The starting design is a nanobody that sits against a largely helical surface of a NIPSNAP domain-containing protein from Bacillales, touching it with all three CDR loops and part of the framework.

Target: MVYRVRTYEIIPDVLPQFNHFFHEYLLPNQIRFGAVLIGRWVNMGRTKITAIWKYESMDHLKQIEKSIKETSLHQIAQSYRKTIEPLFISTHEEYWNMTGSYNGEGDVK

Starting nanobody: QVQLVESGGGLVQAGGSLRLSCAASGSPISGYFVGWYRQAPGKQRELVAAILIDGIIIYADSVKGRFTLSRDNAKNTVYLQMNSLKPEDTAVYYCNVARYAEYWGQGTQVTVSS

Here is the predicted structure of the unmutated complex.
């Protein structure tokens, strides 16, 4: 099991638009190809969003991303993205392992 | 679970018009991103026009002002009105619906002669 931790620095005003883009344009493709969203959070100051995704492996993650890029929804999302203001200032991404099994969900397959 | 059937393709002279139809069955298309794509020989399939979930319509730059996308939810049908056709518009045109799954029609040939 591998966990992708993606953090975005944002301006608070864009939060509703970023949530809309994520939920309608990004999430369906991820679910379609078997990515699992652990959670997506905003800090209290609304300047950062963190999302954590679970994958079976780094190869599984790469295969999912390759598959997403070939979809019509990805193409629509990219075209839509060009029509709206920037949704984030910067992004950072890390890949983590779980330190053990928790609530029977963790690294158990 | 969604079946899509395109119609309305054919041969037309440059400057002419065609109206493509995509009839859907199995599920209502109102809950999907709905679009038309085209593929010319030896090229990758490209987006022509799409209806977004919120009802906004987007067009490829190459067709803006010439093509009009519309949807009739009561007939579960999507239309692409193509005006001022150019030889560069020659392709197979595919209807598509997408959200948590993706469905394609069989395609309809559009040939624009000079």
């Amino acid at each position: 099991m591998v966990y992708r931790v993606r953090t975005y620095e944002i301006i608070p005003d864009v939060l509703p638009q970023f949530n809309h883009f994520f939920h309608e344009y990004l999430l369906p493709n991820q679910i379609r190809f078997g990515a699992v969203l652990i959670g997506r959070w905003v800090n209290m100051g609304r300047t950062k969003i963190t999302a954590i995704w679970k994958y079976e492996s780094m190869d599984h993650l790469k295969q999912i991303e390759k598959s997403i890029k070939e979809t019509s929804l990805h193409q629509i999302a990219q075209s839509y993205r060009k029509t709206i203001e920037p949704l984030f200032i910067s992004t950072h991404e890390e890949y983590w392992n779980m330190t053990g099994s928790y609530n029977g969900e963790g690294d158990v397959k | 679970q969604v079946q899509l059937v395109e119609s309305g393709g054919g041969l037309v002279q440059a400057g002419g018009s065609l109206r493509l139809s995509c009839a859907a069955s199995g599920s209502p298309i109102s809950g999907y991103f709905v679009g038309w794509y085209r593929q010319a020989p030896g090229k990758q399939r490209e987006l022509v026009a799409a209806i977004l979930i919120d009802g906004i319509i987007i067009y490829a730059d190459s067709v803006k002002g010439r093509f009009t996308l519309s949807r009739d939810n009561a007939k579960n049908t999507v239309y692409l009105q193509m005006n001022s056709l150019k030889p560069e518009d020659t392709a197979v045109y595919y209807c598509n619906v997408a959200r948590y799954a993706e469905y394609w029609g069989q395609g309809t040939q559009v040939t624009v002669s000079s």

Numbering is sequential along each chain. The nanobody's Phe33 and Leu52 lie against the target's Tyr25, its Arg99 and Glu102 form salt bridges with target Glu24 and Arg32, and its Tyr37, Asn96 and Trp104 gather around target Ser72. All structures and outcomes here are computed, with each effect judged by comparing modelled interfaces, and nothing is measured. Each mutant is compared with the parent sequence, meaning the best design so far.

What happens when p.Ile53Val in CDR2 joins p.Arg99Lys and p.Tyr100Arg in CDR3?

Prediction: The mutant ranks lower. Val53 sits closer against target Glu24, Lys99 preserves the salt bridge to it, and Arg100 still meets target Pro28 and Ile31. With the contacts largely intact, no single cause stands out.

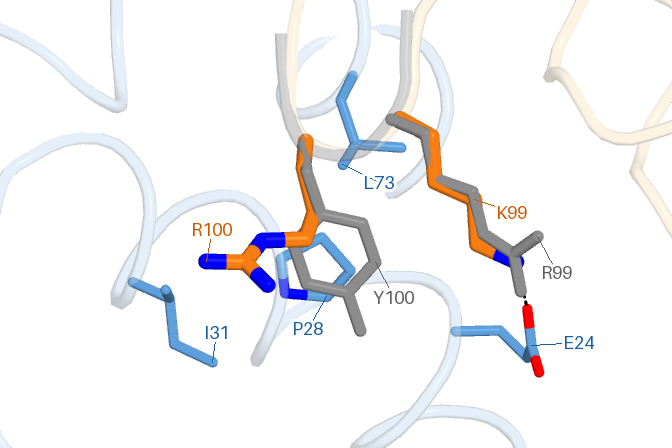
p.Arg99Lys and p.Tyr100Arg near target Glu24, Pro28 and Ile31, with old side chains gray, new ones orange and target residues blue. These views use one predicted model apiece and draw its polar contacts as dashes; the text goes by what most predictions agree on, which may be fewer bonds.

How does p.Tyr100Glu fare alone?

Prediction: Modelled binding is weaker. Tyr100 covers target Pro28 and Ile31, whereas glutamate reaches only Pro28. This nonpolar patch probably suits a broad ring better than a carboxylate.

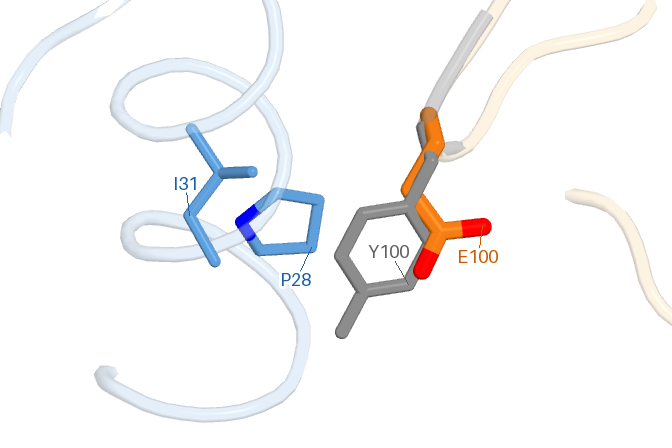
p.Tyr100Glu beside target Pro28 and Ile31.

What does p.Asn96Arg do at the base of CDR3?

Prediction: It is far inferior by the score. Asn96 hydrogen-bonds to target Ser72, and the mutant has no reliable placement on the target. Arginine may be too long for this site.

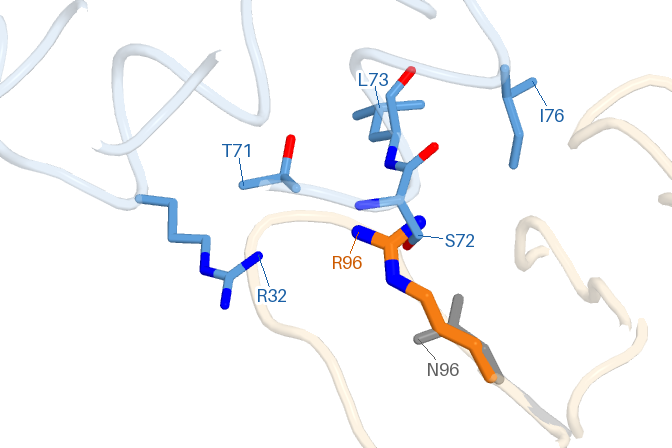
p.Asn96Arg, overlaid on the parent's pose, near target Ser72 and Leu73.

What follows from p.Ile58Leu in CDR2?

Prediction: Computed binding is stronger, and this mutant becomes the parent sequence. Ile58 only grazes target Ile76, Ser79 and Tyr80, while Leu58 settles against Ser79 and Tyr80. Branching farther from the backbone seems to bring the same nonpolar bulk within reach of the helix.

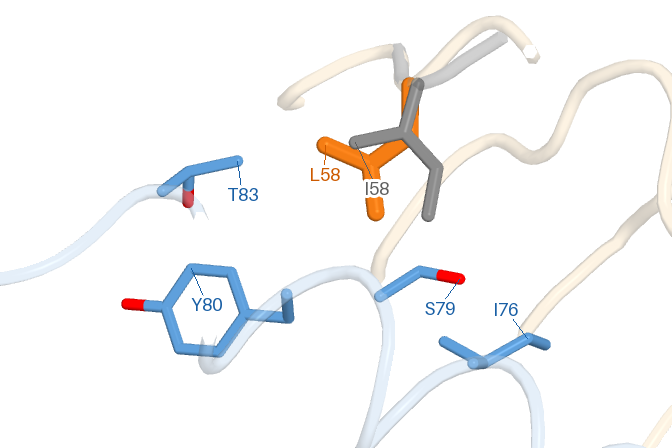
p.Ile58Leu beside target Ser79 and Tyr80.

How does the design respond to p.Arg99Phe?

Prediction: It ranks far lower. Arg99 pairs with target Glu24 and rests on Pro28, and with phenylalanine the binding mode becomes uncertain. The likely cost is removing this parent's only salt bridge to Glu24.

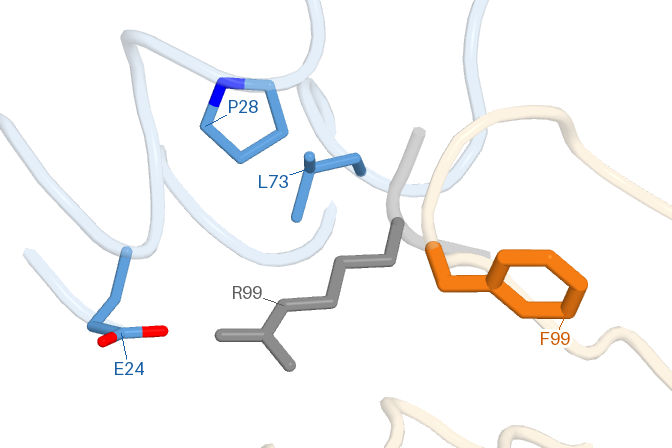
p.Arg99Phe, overlaid on the parent's pose, near target Glu24 and Pro28.

What is the effect of p.Ala101Ile in CDR3?

Prediction: Predicted binding is weaker. Both side chains merely brush target Arg32, and the nanobody's Glu102 loses its packing against target Ser72. The added bulk may shift the loop without gaining anything.

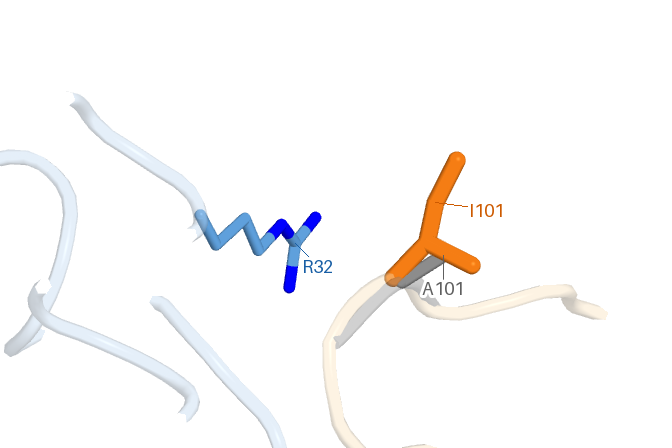
p.Ala101Ile beside target Arg32.

What about p.Leu52Val, p.Ala98Arg and p.Tyr100Asn together?

Prediction: The mutant is far inferior by the score, with no dependable pose. In the parent, Leu52 contacts target Tyr25 and Tyr80, Tyr100 covers target Pro28 and Ile31, and Ala98 skims target Ser72 and Leu73. Lost nonpolar surface or crowding by arginine could each contribute.

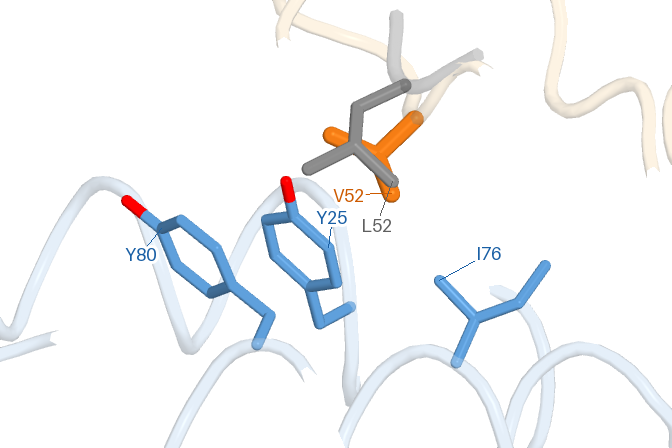
p.Leu52Val, overlaid on the parent's pose, near target Tyr25 and Tyr80.

Where do p.Asp54Thr, p.Arg99Pro and p.Glu102Pro leave the design?

Prediction: It ranks far lower, and its placement is unclear. Asp54 has only slight contact with target His20 and Tyr25, but Arg99 and Glu102 supply the salt bridges to target Glu24 and Arg32. Prolines cannot make these and may also distort CDR3.

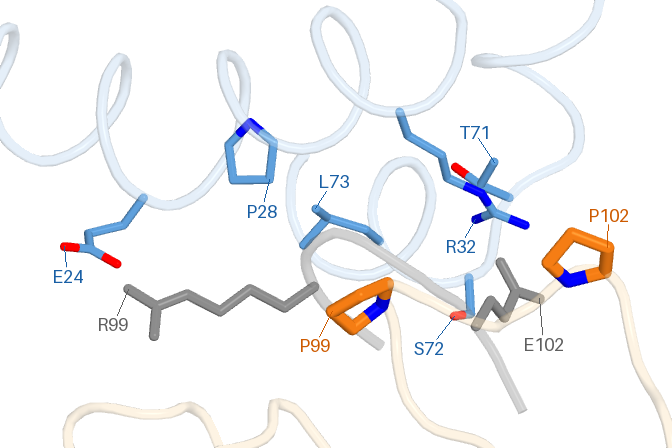
p.Arg99Pro and p.Glu102Pro, overlaid on the parent's pose, near target Glu24, Arg32 and Ser72.

What comes of combining p.Ile56Thr, p.Arg99Tyr and p.Tyr100Phe?

Prediction: Modelled binding is much weaker, and no convincing pose emerges. Ile56 only grazes target Tyr80, and Phe100 retains the ring that covers target Pro28 and Ile31 in the parent. Losing Arg99's bridge to target Glu24 is again a suspect, though it is not isolated here.

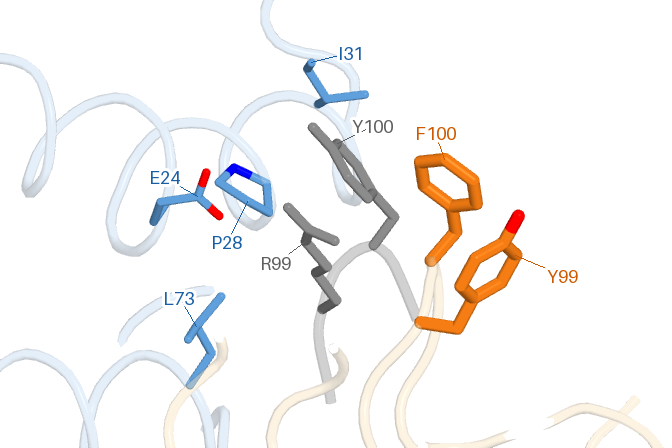
p.Arg99Tyr and p.Tyr100Phe, overlaid on the parent's pose, near target Glu24, Pro28 and Ile31.

What does p.Ile53Arg do in CDR2?

Prediction: It is superior by the score and is carried into the parent sequence. Ile53 hardly reaches target Glu24, but Arg53 forms a salt bridge with it. Arg99 gives up its own bridge, and Glu102 loses packing against target Ser72. The acid seems better served from CDR2.

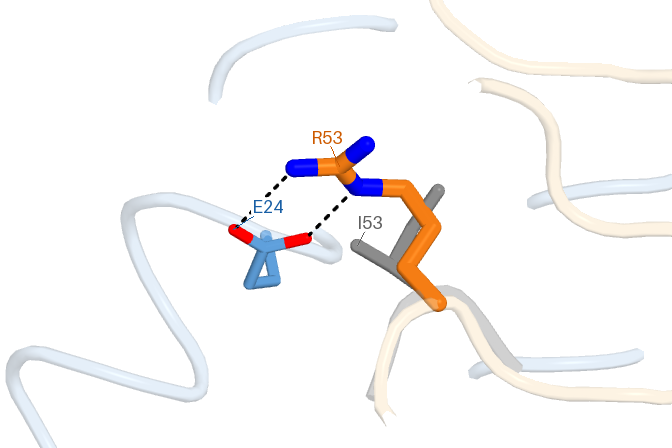
p.Ile53Arg beside target Glu24.

How do p.Tyr100Gln, p.Ala101Asp and p.Glu102Asp fare together?

Prediction: The mutant ranks far lower. Gln100 keeps target Pro28 and gains a backbone hydrogen bond with target Arg32, but loses Ile31. Asp101 only brushes Arg32, and Asp102 retains glutamate's bonds to target Arg32 and Ser72. Uncovering Ile31 may explain part of the drop.

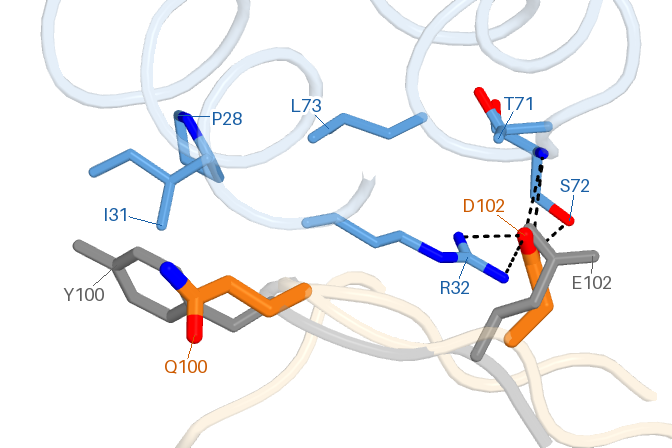
p.Tyr100Gln and p.Glu102Asp near target Pro28, Ile31, Arg32 and Ser72.

What happens with p.Leu52Val, p.Tyr100Phe and p.Glu102Asn?

Prediction: Computed binding is much weaker, with no trustworthy placement. Valine shortens the side chain facing target Tyr25 and Tyr80, phenylalanine drops a hydroxyl near target Pro28 and Ile31, and asparagine removes the charge paired with target Arg32. Their effects cannot be separated.

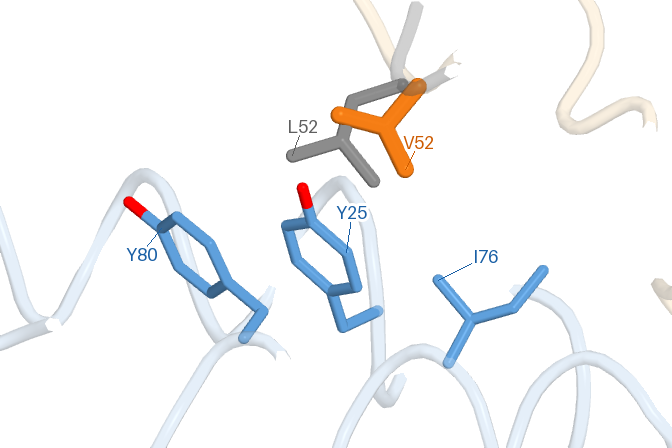
p.Leu52Val, overlaid on the parent's pose, near target Tyr25 and Tyr80.

What does p.Arg99Phe do in a parent carrying Arg53?

Prediction: The rank is about the same, so the parent stays. Arg99 now only skims target Glu24, Pro28 and Leu73, while Phe99 lies against Glu24 and Pro28. This replacement was very costly earlier, so Arg53 has apparently freed position 99 by taking over the salt bridge.

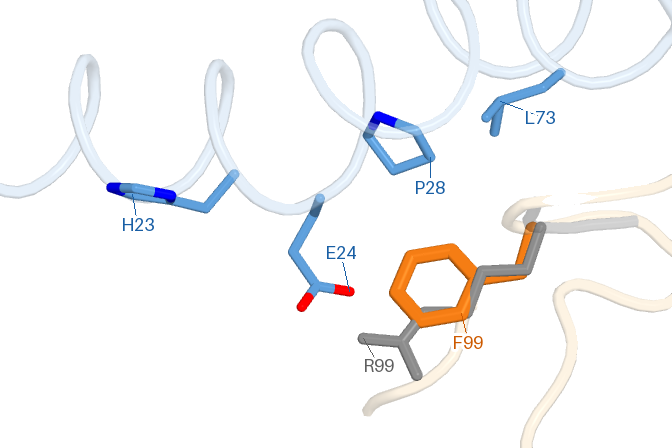
p.Arg99Phe beside target Glu24 and Pro28.

How does p.Arg53Lys compare?

Prediction: It is far inferior by the score. Lys53 still bridges to target Glu24 and Arg99 regains its bridge, while the nanobody's Leu47 loses target Ile76. These contacts do not explain so large a drop, but positive charge alone appears insufficient.

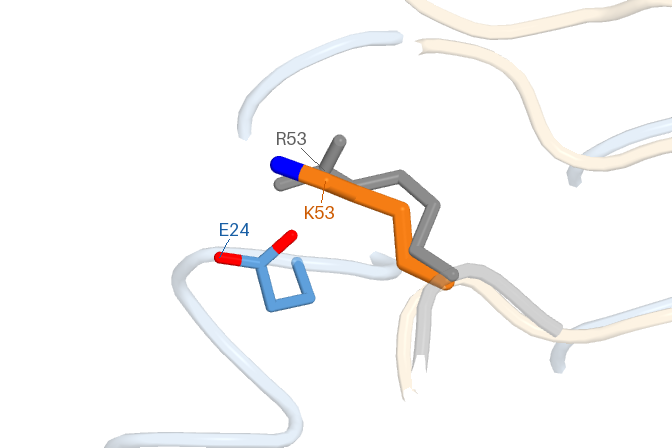
p.Arg53Lys beside target Glu24.

What results from p.Phe33His in CDR1 with p.Asp54Thr and p.Arg99Phe?

Prediction: Predicted binding is stronger, and all three replacements enter the parent sequence. His33 turns phenylalanine's packing against target Glu24 into a hydrogen bond, keeping Tyr25 and Leu73 but releasing Ile76. Thr54 grazes target His20, where Asp54 had no steady contact, and Phe99 lies against target Glu24 and Pro28. The nanobody's Ile56 and Ala98 also settle onto target Tyr80 and Leu73, respectively. Since p.Arg99Phe alone was neutral, the new hydrogen bond is a plausible contributor, but no mutant isolates it.

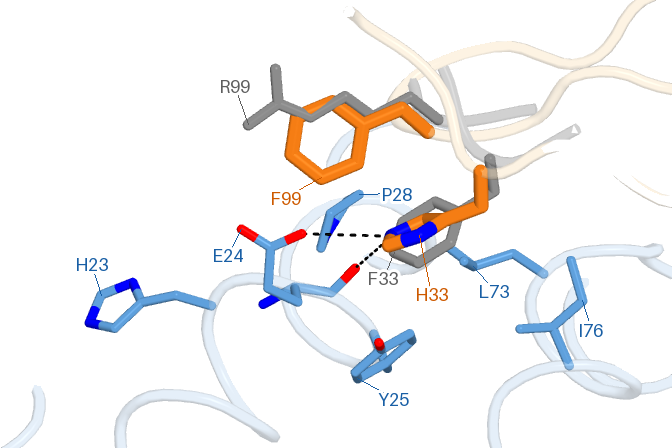
p.Phe33His and p.Arg99Phe near target Glu24, Tyr25, Pro28 and Leu73.

What about p.Arg53Gly, p.Phe99Leu and p.Tyr100Arg?

Prediction: The mutant ranks far lower. Gly53 abandons target Glu24, and Leu99 and Arg100 make only glancing contact around target Pro28. His33 loses its hydrogen bond, and both it and Ala98 leave target Leu73. New contacts with target Tyr25, Thr71 and Ile76 apparently cannot compensate.

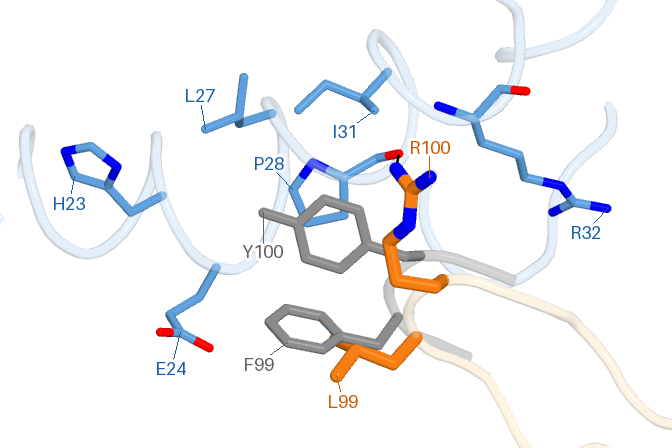
p.Phe99Leu and p.Tyr100Arg near target Glu24, Pro28 and Ile31.

What is the effect of p.Ile56Lys in CDR2?

Prediction: Modelled binding is essentially unchanged, and Ile56 stays. Lysine keeps the contact with target Tyr80 and adds a hydrogen bond to target Thr83, which may be worth little in competition with water.

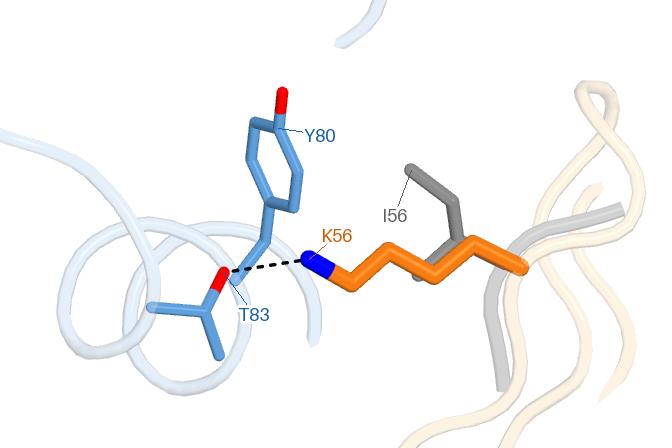
p.Ile56Lys beside target Tyr80 and Thr83.

How do p.Arg53Tyr, p.Leu58Ser and p.Asn96Thr act together?

Prediction: The mutant is far inferior by the score and lacks a reliable pose. The replaced residues provide the salt bridge to target Glu24, the packing against target Ser79 and Tyr80, and a hydrogen bond to target Ser72. Any of these losses could matter.

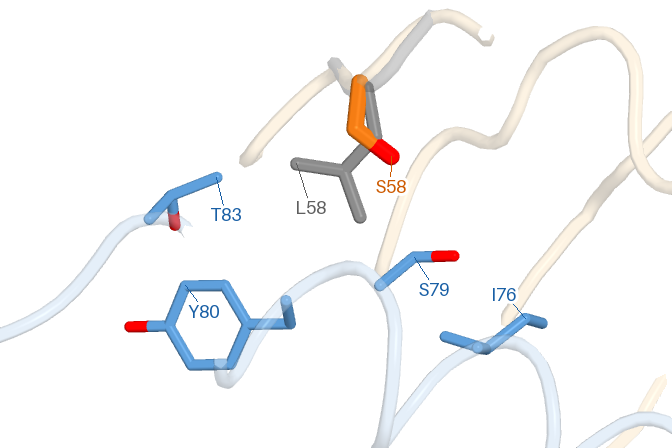
p.Leu58Ser, overlaid on the parent's pose, near target Ser79 and Tyr80.

What follows from p.Arg53Asn?

Prediction: Computed binding is much weaker. A neutral hydrogen bond replaces the salt bridge to target Glu24. His33 loses its own bond to that acid and Trp104 leaves target Ser72, although Leu52 gains target Tyr25. Together with the lysine result, this suggests that arginine's reach and broad charged tip both count.

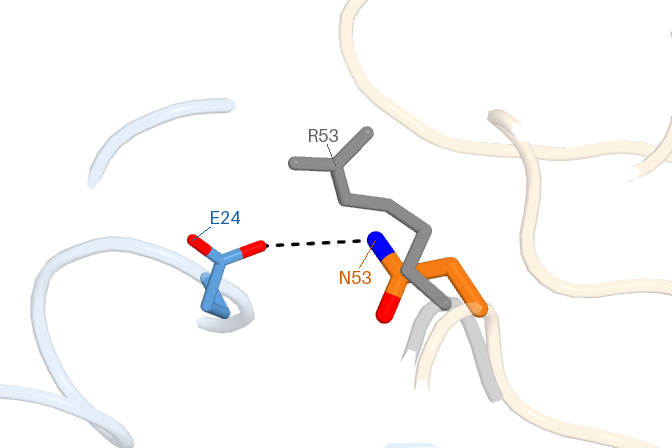
p.Arg53Asn beside target Glu24.

Which design ranks highest overall?

Prediction: The one carrying p.Phe33His, p.Ile53Arg, p.Asp54Thr, p.Ile58Leu and p.Arg99Phe. It ranks far above the start, and its interface is modelled with confidence.

Final nanobody: QVQLVESGGGLVQAGGSLRLSCAASGSPISGYHVGWYRQAPGKQRELVAAILRTGIILYADSVKGRFTLSRDNAKNTVYLQMNSLKPEDTAVYYCNVAFYAEYWGQGTQVTVSS

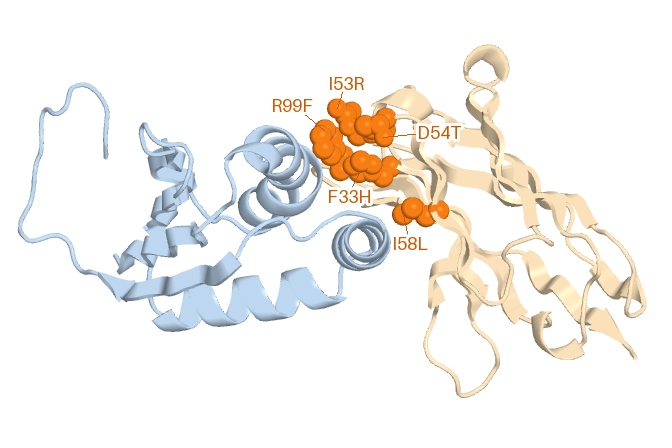
The final complex, with the target pale blue, the nanobody pale orange and side chains that differ from the start as orange spheres.

What does this target want from a binder?

The predictions favor arginine at nanobody position 53 to pair with target Glu24, with His33 hydrogen-bonding to the same acid. They favor leucine at 58 against target Ser79 and Tyr80, and tyrosine at 100 across target Pro28 and Ile31. The best design also keeps Leu52 against target Tyr80, Asn96 bonded to target Ser72, and Glu102 linking target Arg32 and Ser72, though positions 52 and 102 were changed only in combinations. Position 56 accepts isoleucine or lysine, and 99 accepts phenylalanine once Arg53 is present.

The predictions argue against leaving target Glu24 without a salt bridge, exchanging the nanobody's Arg53 for lysine or asparagine, putting glutamate at 100, or adding bulk with arginine at 96 or isoleucine at 101.